The target is a hemerythrin domain-containing protein from Actinomycetes.

Its sequence is: MCHYCGCRDMPLIKEFIAEHEAVYNLSGDIRRALESGDIDTARRDLVEIQRQLTEHWAGEEQGLFAVMRDDPDCTDYIDALEAEHREMTTDLSTADLTTPEGRQQVLASLATLWPHIEKEEDGLFPMSLTTLSGEQWTAAIDAWERVHRRPVRR

The starting minibinder is: RPRIIFDPSDDDELYPFEDDDVVFILSFEYLTSPEFRRAFRRFVRDNGISFRDFTFSDFRRFLRELSQ

Predicted structure:
Amino acid sequence: MCHYCGCRDMPLIKEFIAEHEAVYNLSGDIRRALESGDIDTARRDLVEIQRQLTEHWAGEEQGLFAVMRDDPDCTDYIDALEAEHREMTTDLSTADLTTPEGRQQVLASLATLWPHIEKEEDGLFPMSLTTLSGEQWTAAIDAWERVHRRPVRR
Amino acid sequence: RPRIIFDPSDDDELYPFEDDDVVFILSFEYLTSPEFRRAFRRFVRDNGISFRDFTFSDFRRFLRELSQ
């Protein structure tokens, strides 16, 4: 996590960081449930993390990511992040927790979550602070608010 | 830690960017200004930093250089 970045207090970025904390904590709960053989808890939490990730990624992709693509230097980096979103979506939604292979598929996918979050918080978010205009920030905030159906915290 | 303030405003949202020995305080107005973006472009060009390799550590270094 970014301990020294004031961006954690900025509107929109603050919401993404809170969303990252929630999904990361939930990923730990899933891992512990699977390790203890509590498949019912793991299944319930797997449904919930998919719901949270779907909403979180939509808020990123329709807003911040979309405006950052206005800079052609950002395109490949944004493409890579979105590809990771699609890979995790597939891996989590197709896993059969009644099989060892399905449980391992979930564990492997969730193991990529923290490195993915680090790319965003340590790379993407600081870059957005240096590349986006006020108008682009407004557009990114508006998109997030449409997806989440609530205002960003100020 | 010493506080270094970039372009303060009476009613601006101020954002702290902490480092080991200083806290940089930036207003939203300054963060989104053409002047800040131009300074950043000079920094990445001068240091050979590509967007793909940019990290928060580079951002903190940028703020230190900007403050000097």

Every structure and every change in binding described here is computed, not measured in the lab.

Our first step is R37F, which trades a charge for an aromatic ring in the binder's second helix. The starting design has no reliable placement on the target, so we cannot say what R37 touches. Under R37F, interaction with the target is predicted to be disfavoured. The variant cannot be placed either, so no contacts explain the result. The starting design remains the parent, the best design so far and the one we mutate next.

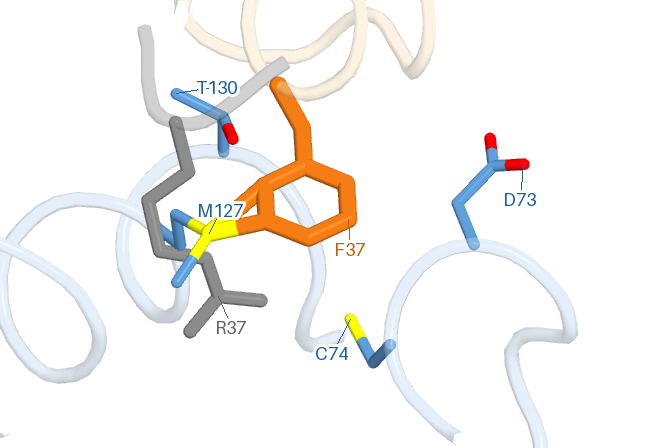
R37F near target D73, C74, M127 and T130, with the parent overlaid on the variant; in close-ups, old side chains are gray, new ones orange and target residues blue. These views use one predicted model apiece and draw its polar contacts as dashes; the text counts only contacts that most of the models share.

Step two shrinks two phenylalanines, with F17L in the binder's second strand and F36V in its second helix. Their original partners are likewise unknown. In the presence of this pair, predicted binding appears diminished. There is still no trustworthy interface to interpret, and we keep the parent.

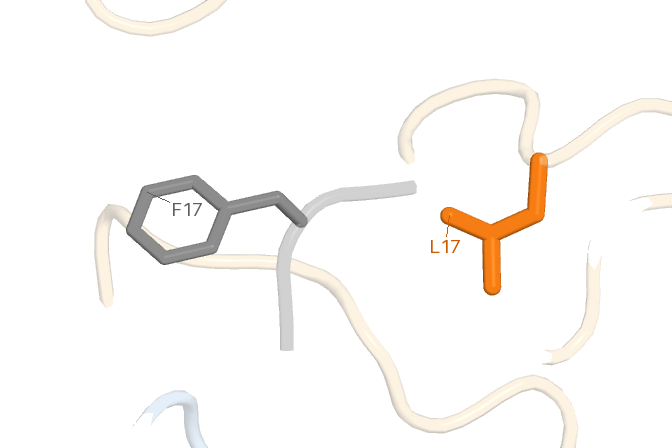
F17L, with the parent overlaid on the variant and no target residue near enough to draw.

Step three, L31I, moves the branch point of a side chain in the binder's first helix, again with no known contacts. With L31I, the binder is expected to hold the target less firmly. Its placement stays uncertain, the reason is unclear, and we drop the mutation.

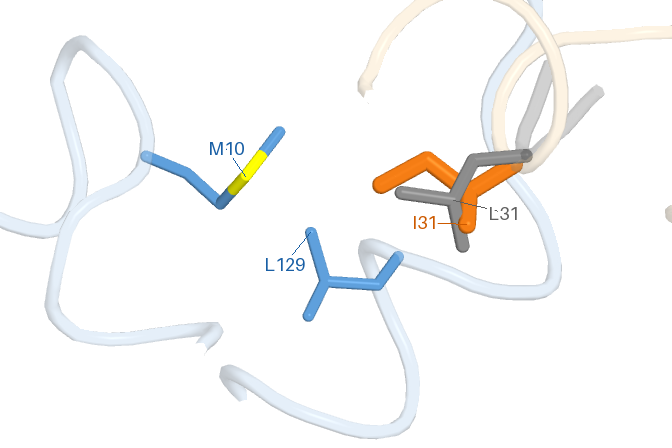
L31I beside target M10 and L129.

Step four combines E18I in the binder's second strand, F51N in a loop, and F56W and R60Y in the third helix. None of the old residues has an established partner. Under this variant, predicted interaction is favoured, and we have a new parent with a definite placement.

Binder W56 lies against target C2, C5, C7, D122, P126 and L129, and hydrogen-bonds to the backbone of E121. Binder I18 rests on target Y4 and forms a backbone hydrogen bond with it. Binder N51 meets target D73 and M127, while Y60 only grazes target Y4 and C5. Tryptophan is a plausible anchor, since it offers a broader ring than phenylalanine and a hydrogen-bond donor, but the four mutations arrive together and share the credit.

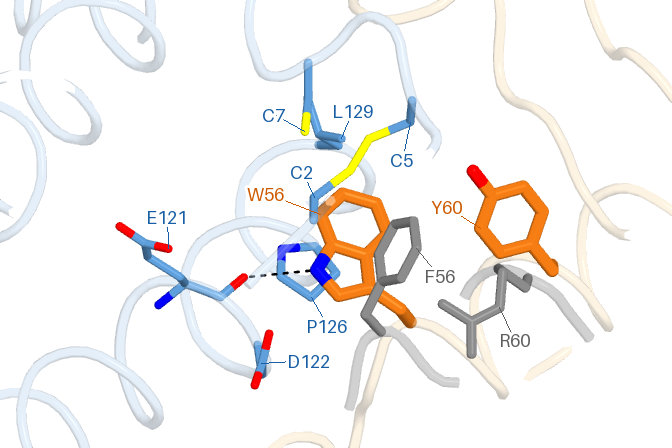
F56W and R60Y among target C2, C5, C7, E121, D122, P126 and L129.

Step five makes F17Y and I18M in the binder's second strand. In the parent, F17 touches target C5 and L129, and I18 pairs with target Y4. In the presence of these mutations, modelled binding appears greatly diminished, and the placement becomes unreliable. Perhaps the tyrosine hydroxyl is unwelcome among nonpolar neighbours, though the methionine could also contribute. We keep neither.

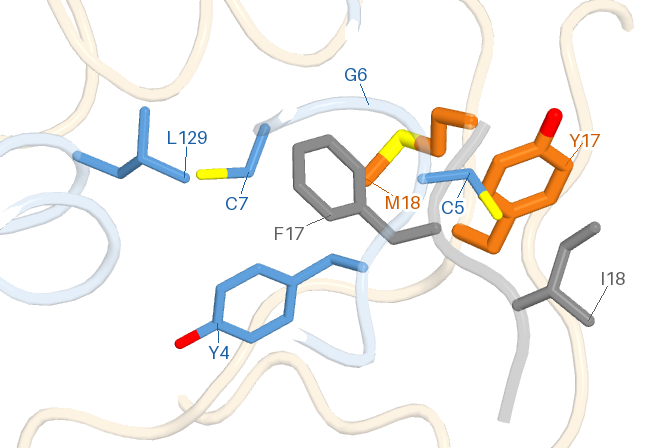
F17Y and I18M with target Y4, C5, G6, C7 and L129.

Step six is T32L, in the binder's first helix, where threonine meets target S133, G134 and W137. With T32L, the binder is predicted to hold the target less firmly, and it no longer settles into a clear position. Leucine's bulky, nonpolar fork may fit poorly beside the target's serine and backbone. The parent stays.

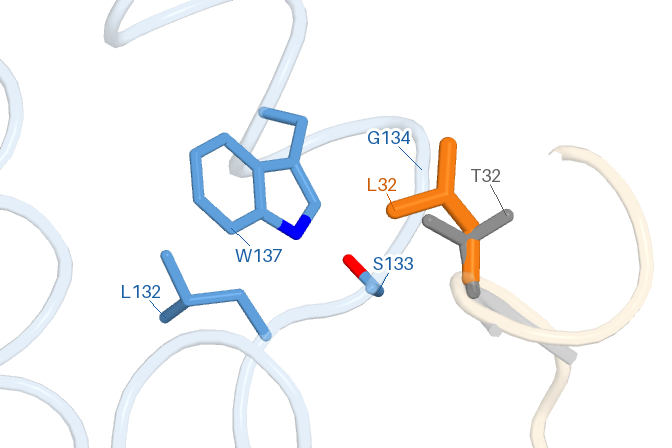
T32L overlaid on the parent complex, near target L132, S133, G134 and W137.

Step seven, Y15R, replaces a ring on the binder's second strand that lies over target G6, D9 and M10. Under Y15R, predicted interaction is strongly disfavoured, and no dependable complex remains. You might expect arginine to pair with target D9, but a flat ring covering glycine and methionine seems to matter more. We retain the tyrosine.

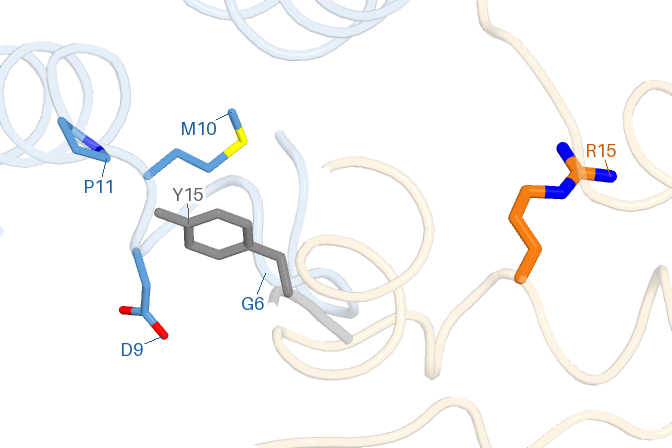
Y15R overlaid on the parent complex, beside target G6, D9, M10 and P11.

Step eight brings Y15F, P34A, W56S and Y60L. Binder Y15 covers target G6, D9 and M10, and W56 sits between the target's cysteines and its P126 and L129. Binder Y60 brushes target Y4 and C5, while P34, in the second helix, has no consistent partner. In the presence of all four, computed binding appears sharply diminished, and the parent stands. The variant cannot be placed reliably. Losing the large tryptophan surface is a likely cause, though it is not tested alone.

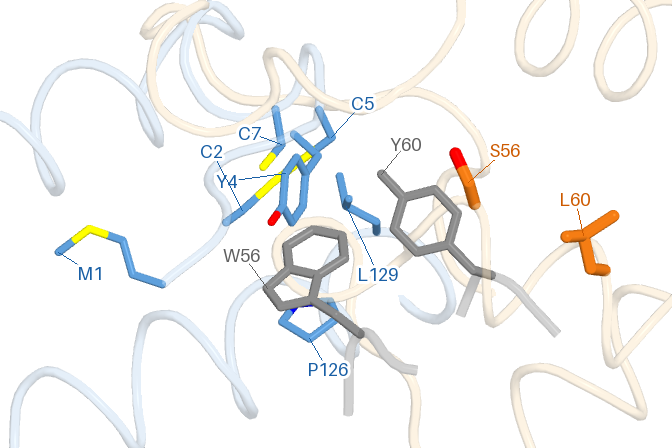
W56S and Y60L overlaid on the parent complex, near target C2, Y4, C5, C7, P126 and L129.

Step nine makes P16R, F28P, F54Y and F59T. Binder P16 shares a backbone hydrogen bond with target G6. Of the binder's rings, F28 touches target M10 and W137, F54 target P126 and M127, and F59 target L129 and T130. With these mutations, the binder is expected to hold the target far less firmly, and its position becomes uncertain. Three hydrophobic contacts change at once, and proline may distort the first helix, so we have several suspects. We discard the set.

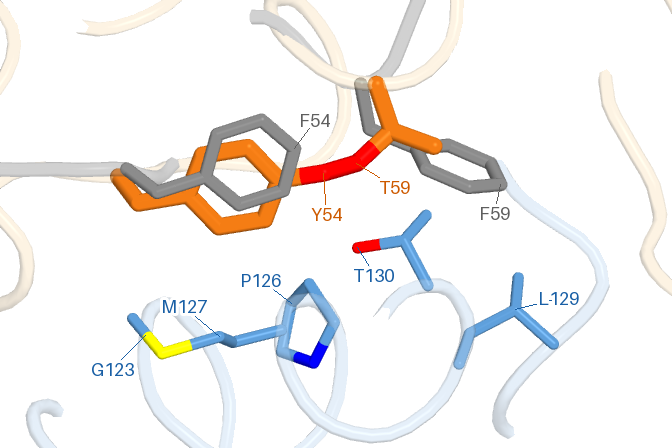
F54Y and F59T with target G123, P126, M127, L129 and T130.

Step ten combines Y15W, I18S and F54M. On the binder's strand, Y15 contacts target G6, D9 and M10, and I18 contacts target Y4; from a loop, F54 reaches target P126 and M127. Under this variant, modelled interaction is heavily disfavoured, and we keep the parent. No clear interface survives. Tryptophan and methionine are both hydrophobic, so shape may matter at these positions, but we cannot separate their effects from the serine's.

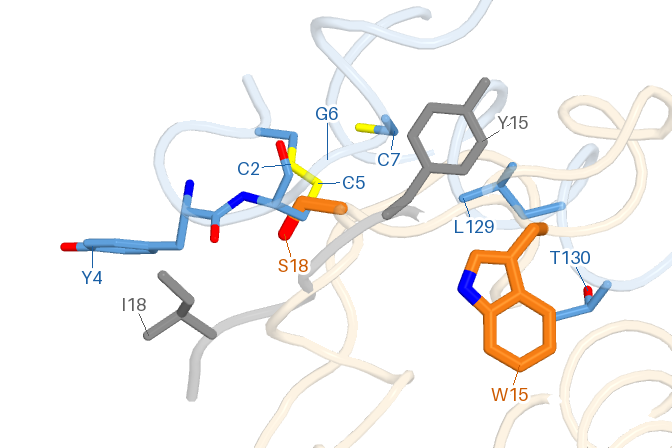
Y15W and I18S overlaid on the parent complex, with target C2, Y4, C5, G6, C7, L129 and T130.

Step eleven is Y15Q, T32Q, T55F and W56N. Binder Y15 and W56 have the broad contacts we have seen, T32 meets target S133, G134 and W137, and loop residue T55 skims target D122 and P126. In the presence of this set, predicted binding appears much diminished, with no credible placement. Replacing two interface rings with smaller polar amides probably costs too much packing. The parent is unchanged.

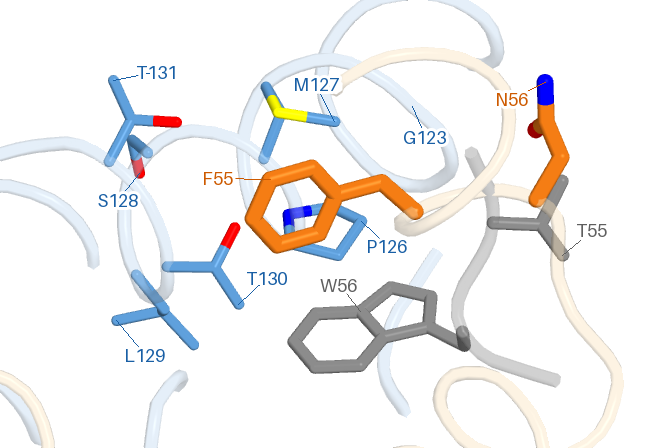
W56N and T55F overlaid on the parent complex, near target G123 and P126 through T131.

Step twelve pairs E13H with F59M. Binder E13, in a loop, forms a salt bridge with target R154, and F59, in the third helix, leans on target L129 and T130. With this pair, the binder is predicted to hold the target far less firmly, and its location is again unresolved. The lost charge, the lost ring or both could be responsible. Neither mutation goes forward.

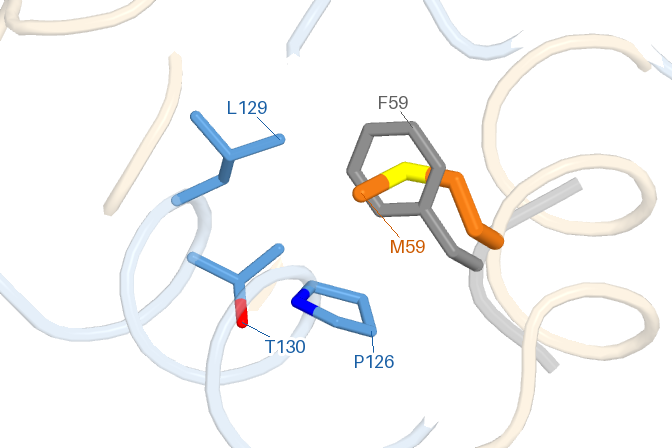
F59M beside target P126, L129 and T130.

Step thirteen introduces P16A and N51A. Binder P16 bonds through its backbone to target G6, and N51 touches target D73 and M127. Under the double alanine variant, predicted interaction is favoured, and it becomes the parent.

Binder A16 keeps the bond to target G6, which evidently needs no proline ring, and A51 retains target D73. Elsewhere, binder D19 gains a hydrogen bond to target H3, L31 reaches target L129, and F40 reaches target M127, while T32 loses target W137. The smaller side chains may let the binder seat itself a little differently, though we cannot credit either alone.

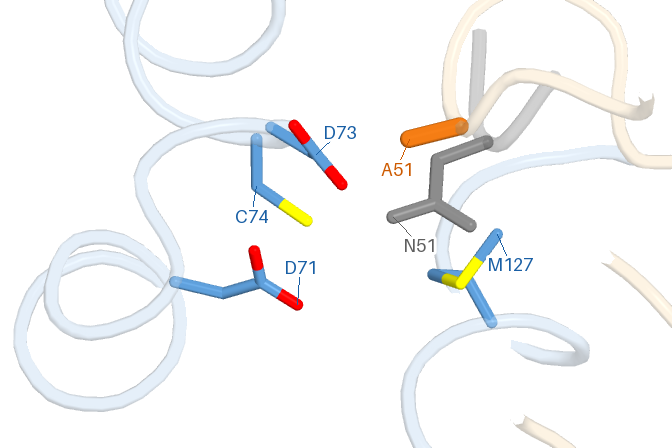
N51A with target D71, D73, C74 and M127.

Step fourteen is T32Q by itself, at a point where the threonine touches target S133 and G134. In the presence of T32Q, computed binding appears diminished, so the parent stays. The glutamine touches target S133 and hydrogen-bonds to the backbone of G134, and binder R37 and W56 gain bonds to the backbones of target T131 and D122, respectively. But binder D19 loses target H3, and L31 loses target M10 and L129. Those losses may outweigh the new hydrogen bonds.

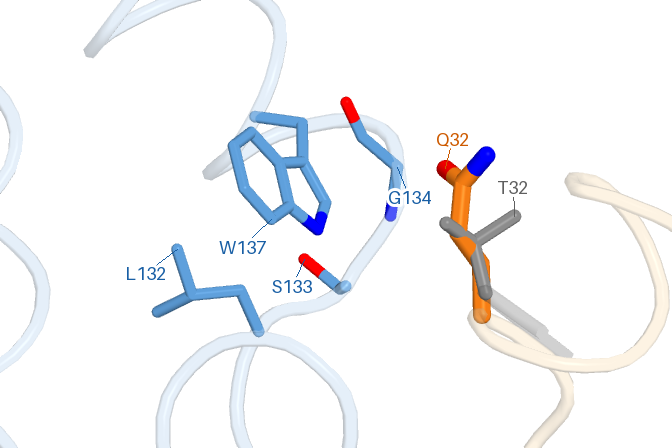
T32Q beside target L132, S133, G134 and W137.

Step fifteen makes I18R, D20G and F36M. Binder I18 and loop residue D20 form backbone hydrogen bonds with target Y4 and C2, respectively, and F36 rests on target T130. With these three, the binder is expected to hold the target more firmly, and we adopt them.

Yet all three positions lose contact: R18 only brushes target Y4, G20 has no steady partner, and M36 just reaches target T130. Elsewhere, binder R37 gains target L132 and F59 gains target P126, while binder L31, F40 and A51 lose target M10, T131 and D73, respectively. The contacts do not readily explain this improvement.

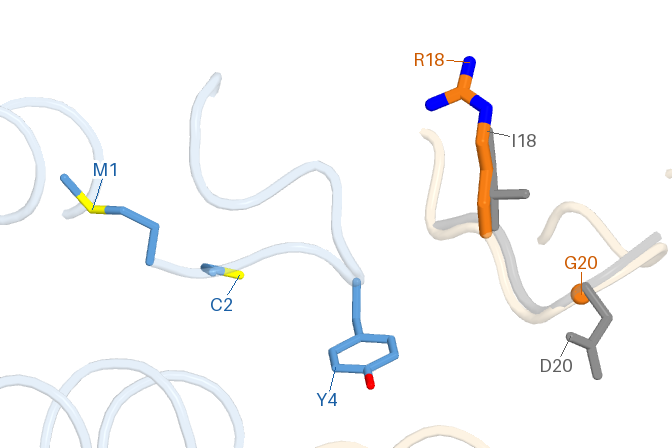
I18R and D20G with target M1, C2 and Y4.

Step sixteen applies T32Q to this new parent, whose threonine still touches target S133 and G134. Under T32Q, predicted interaction is now favoured, and we carry it forward. The glutamine keeps both partners and extends to target W137. Binder F17 gains target M10 and A51 gains target M127, while F59 loses target T130. So the same mutation has opposite effects in two parents. Presumably the intervening changes position the binder so that glutamine's extra reach becomes useful.

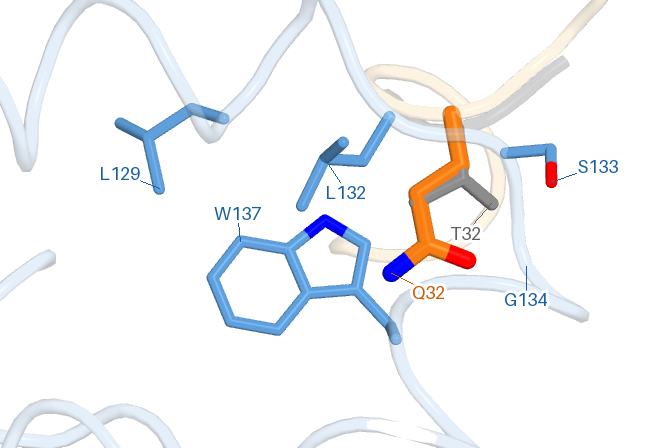
T32Q with target L129, L132, S133, G134 and W137.

Step seventeen combines P8V and W56S. Binder P8, in a loop, has no lasting target contact. Binder W56 touches target C7, D122, P126 and L129 and bonds to the backbones of E121 and D122. In the presence of this pair, modelled binding appears greatly diminished, and we keep the parent. The variant has no reliable placement, probably because serine cannot fill the tryptophan's space, although an effect of P8V on the fold remains possible.

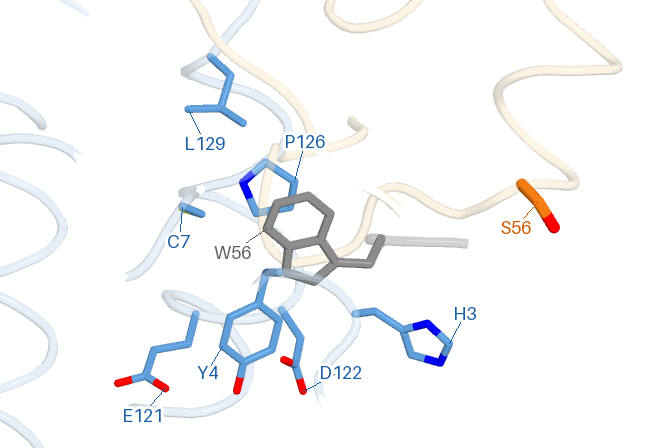
W56S overlaid on the parent complex, among target H3, Y4, C7, E121, D122, P126 and L129.

Step eighteen is F54L, at the binder's loop ring that lies against target P126 and M127. With F54L, the binder is predicted to hold the target far less firmly, and the complex loses its defined arrangement. Here one mutation carries the whole effect. Hydrophobicity alone seems insufficient, and a flat aromatic face probably fits proline and methionine better than a branched chain does. Phenylalanine stays.

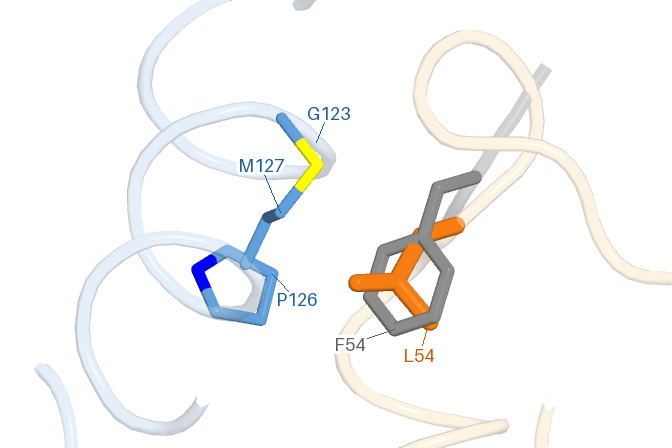
F54L beside target G123, P126 and M127.

Step nineteen brings F28I, Q32Y, F40W and A51I. Binder F28 touches target M10 and W137, and Q32 target S133, G134 and W137. Binder F40, in the second helix, meets target M127 and T130, and A51 target C74, Y77 and M127. Under this variant, predicted interaction is strongly disfavoured, and the parent stands.

This time we can read the contacts. Binder I28 loses target W137 and scarcely reaches M10, and Y32 gives up target S133. Binder W40 hydrogen-bonds to target T130 but leaves M127, and I51 trades target Y77 for D73. Binder R37 shifts from target L132 and S133 to the backbones of L129 and T130, and target M10 gains binder L31 but loses F17. Thinner aromatic packing around target M10, M127 and W137 is a plausible cause, with no single mutation isolated.

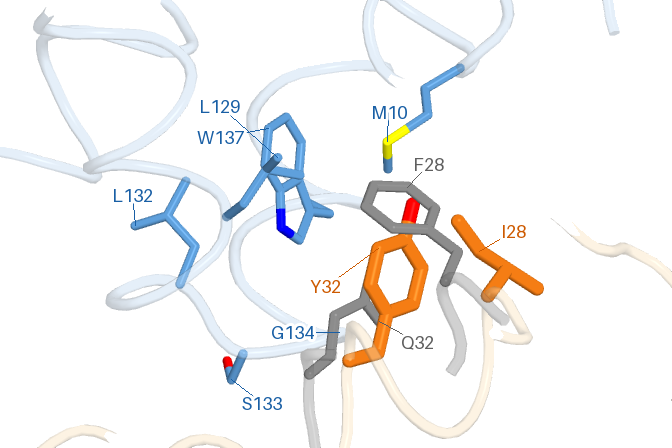
Q32Y and F28I with target M10, L129, L132, S133, G134 and W137.

The best design overall is the one from step sixteen. It carries P16A, E18R, D20G, T32Q, F36M, F51A, F56W and R60Y, has a confidently modelled interface, and is predicted to bind far better than the start.

Its sequence is: RPRIIFDPSDDDELYAFRDGDVVFILSFEYLQSPEMRRAFRRFVRDNGISARDFTWSDFYRFLRELSQ

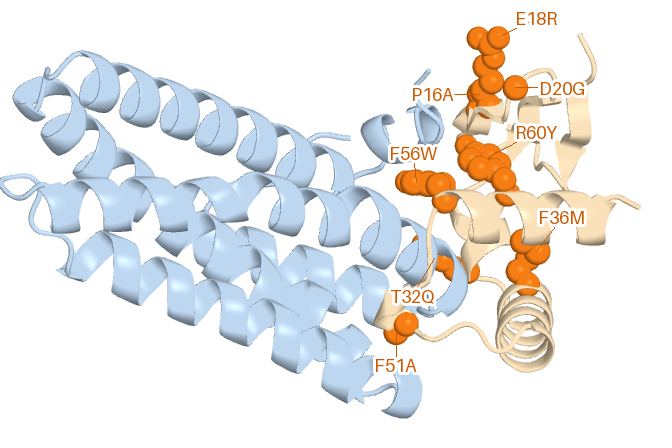
The final complex, with the target pale blue, the binder pale orange and side chains that differ from the start as orange spheres.

So what does this target want? The predictions favour aromatic side chains spread over two neighbouring stretches of the target, G6 to M10 and E121 to W137. Single mutations give the clearest support to binder Y15, over target G6, D9 and M10, and binder F54, against target P126 and M127. Binder W56 bridges both stretches and adds hydrogen bonds to the target's backbone; every variant that removes it fares far worse, though always alongside other mutations. Binder F17, F28, L31, F40 and F59 complete the nonpolar cover around target M10, M127, L129 and W137.

Around that core, the predictions favour alanine at binder position 16, whose backbone bonds to target G6, together with alanine at 51, beside target C74, Y77 and M127. Long polar side chains suit the edge: binder R37 lies along target T131 to S133, R52 rests on target Y77, and Q32 reaches target W137, although glutamine helps only in the later parent.

They argue against shrinking the interface rings, swapping them for polar or aliphatic side chains, or putting leucine at binder position 32. And extra hydrogen bonds do not guarantee better predicted binding when packing is lost elsewhere.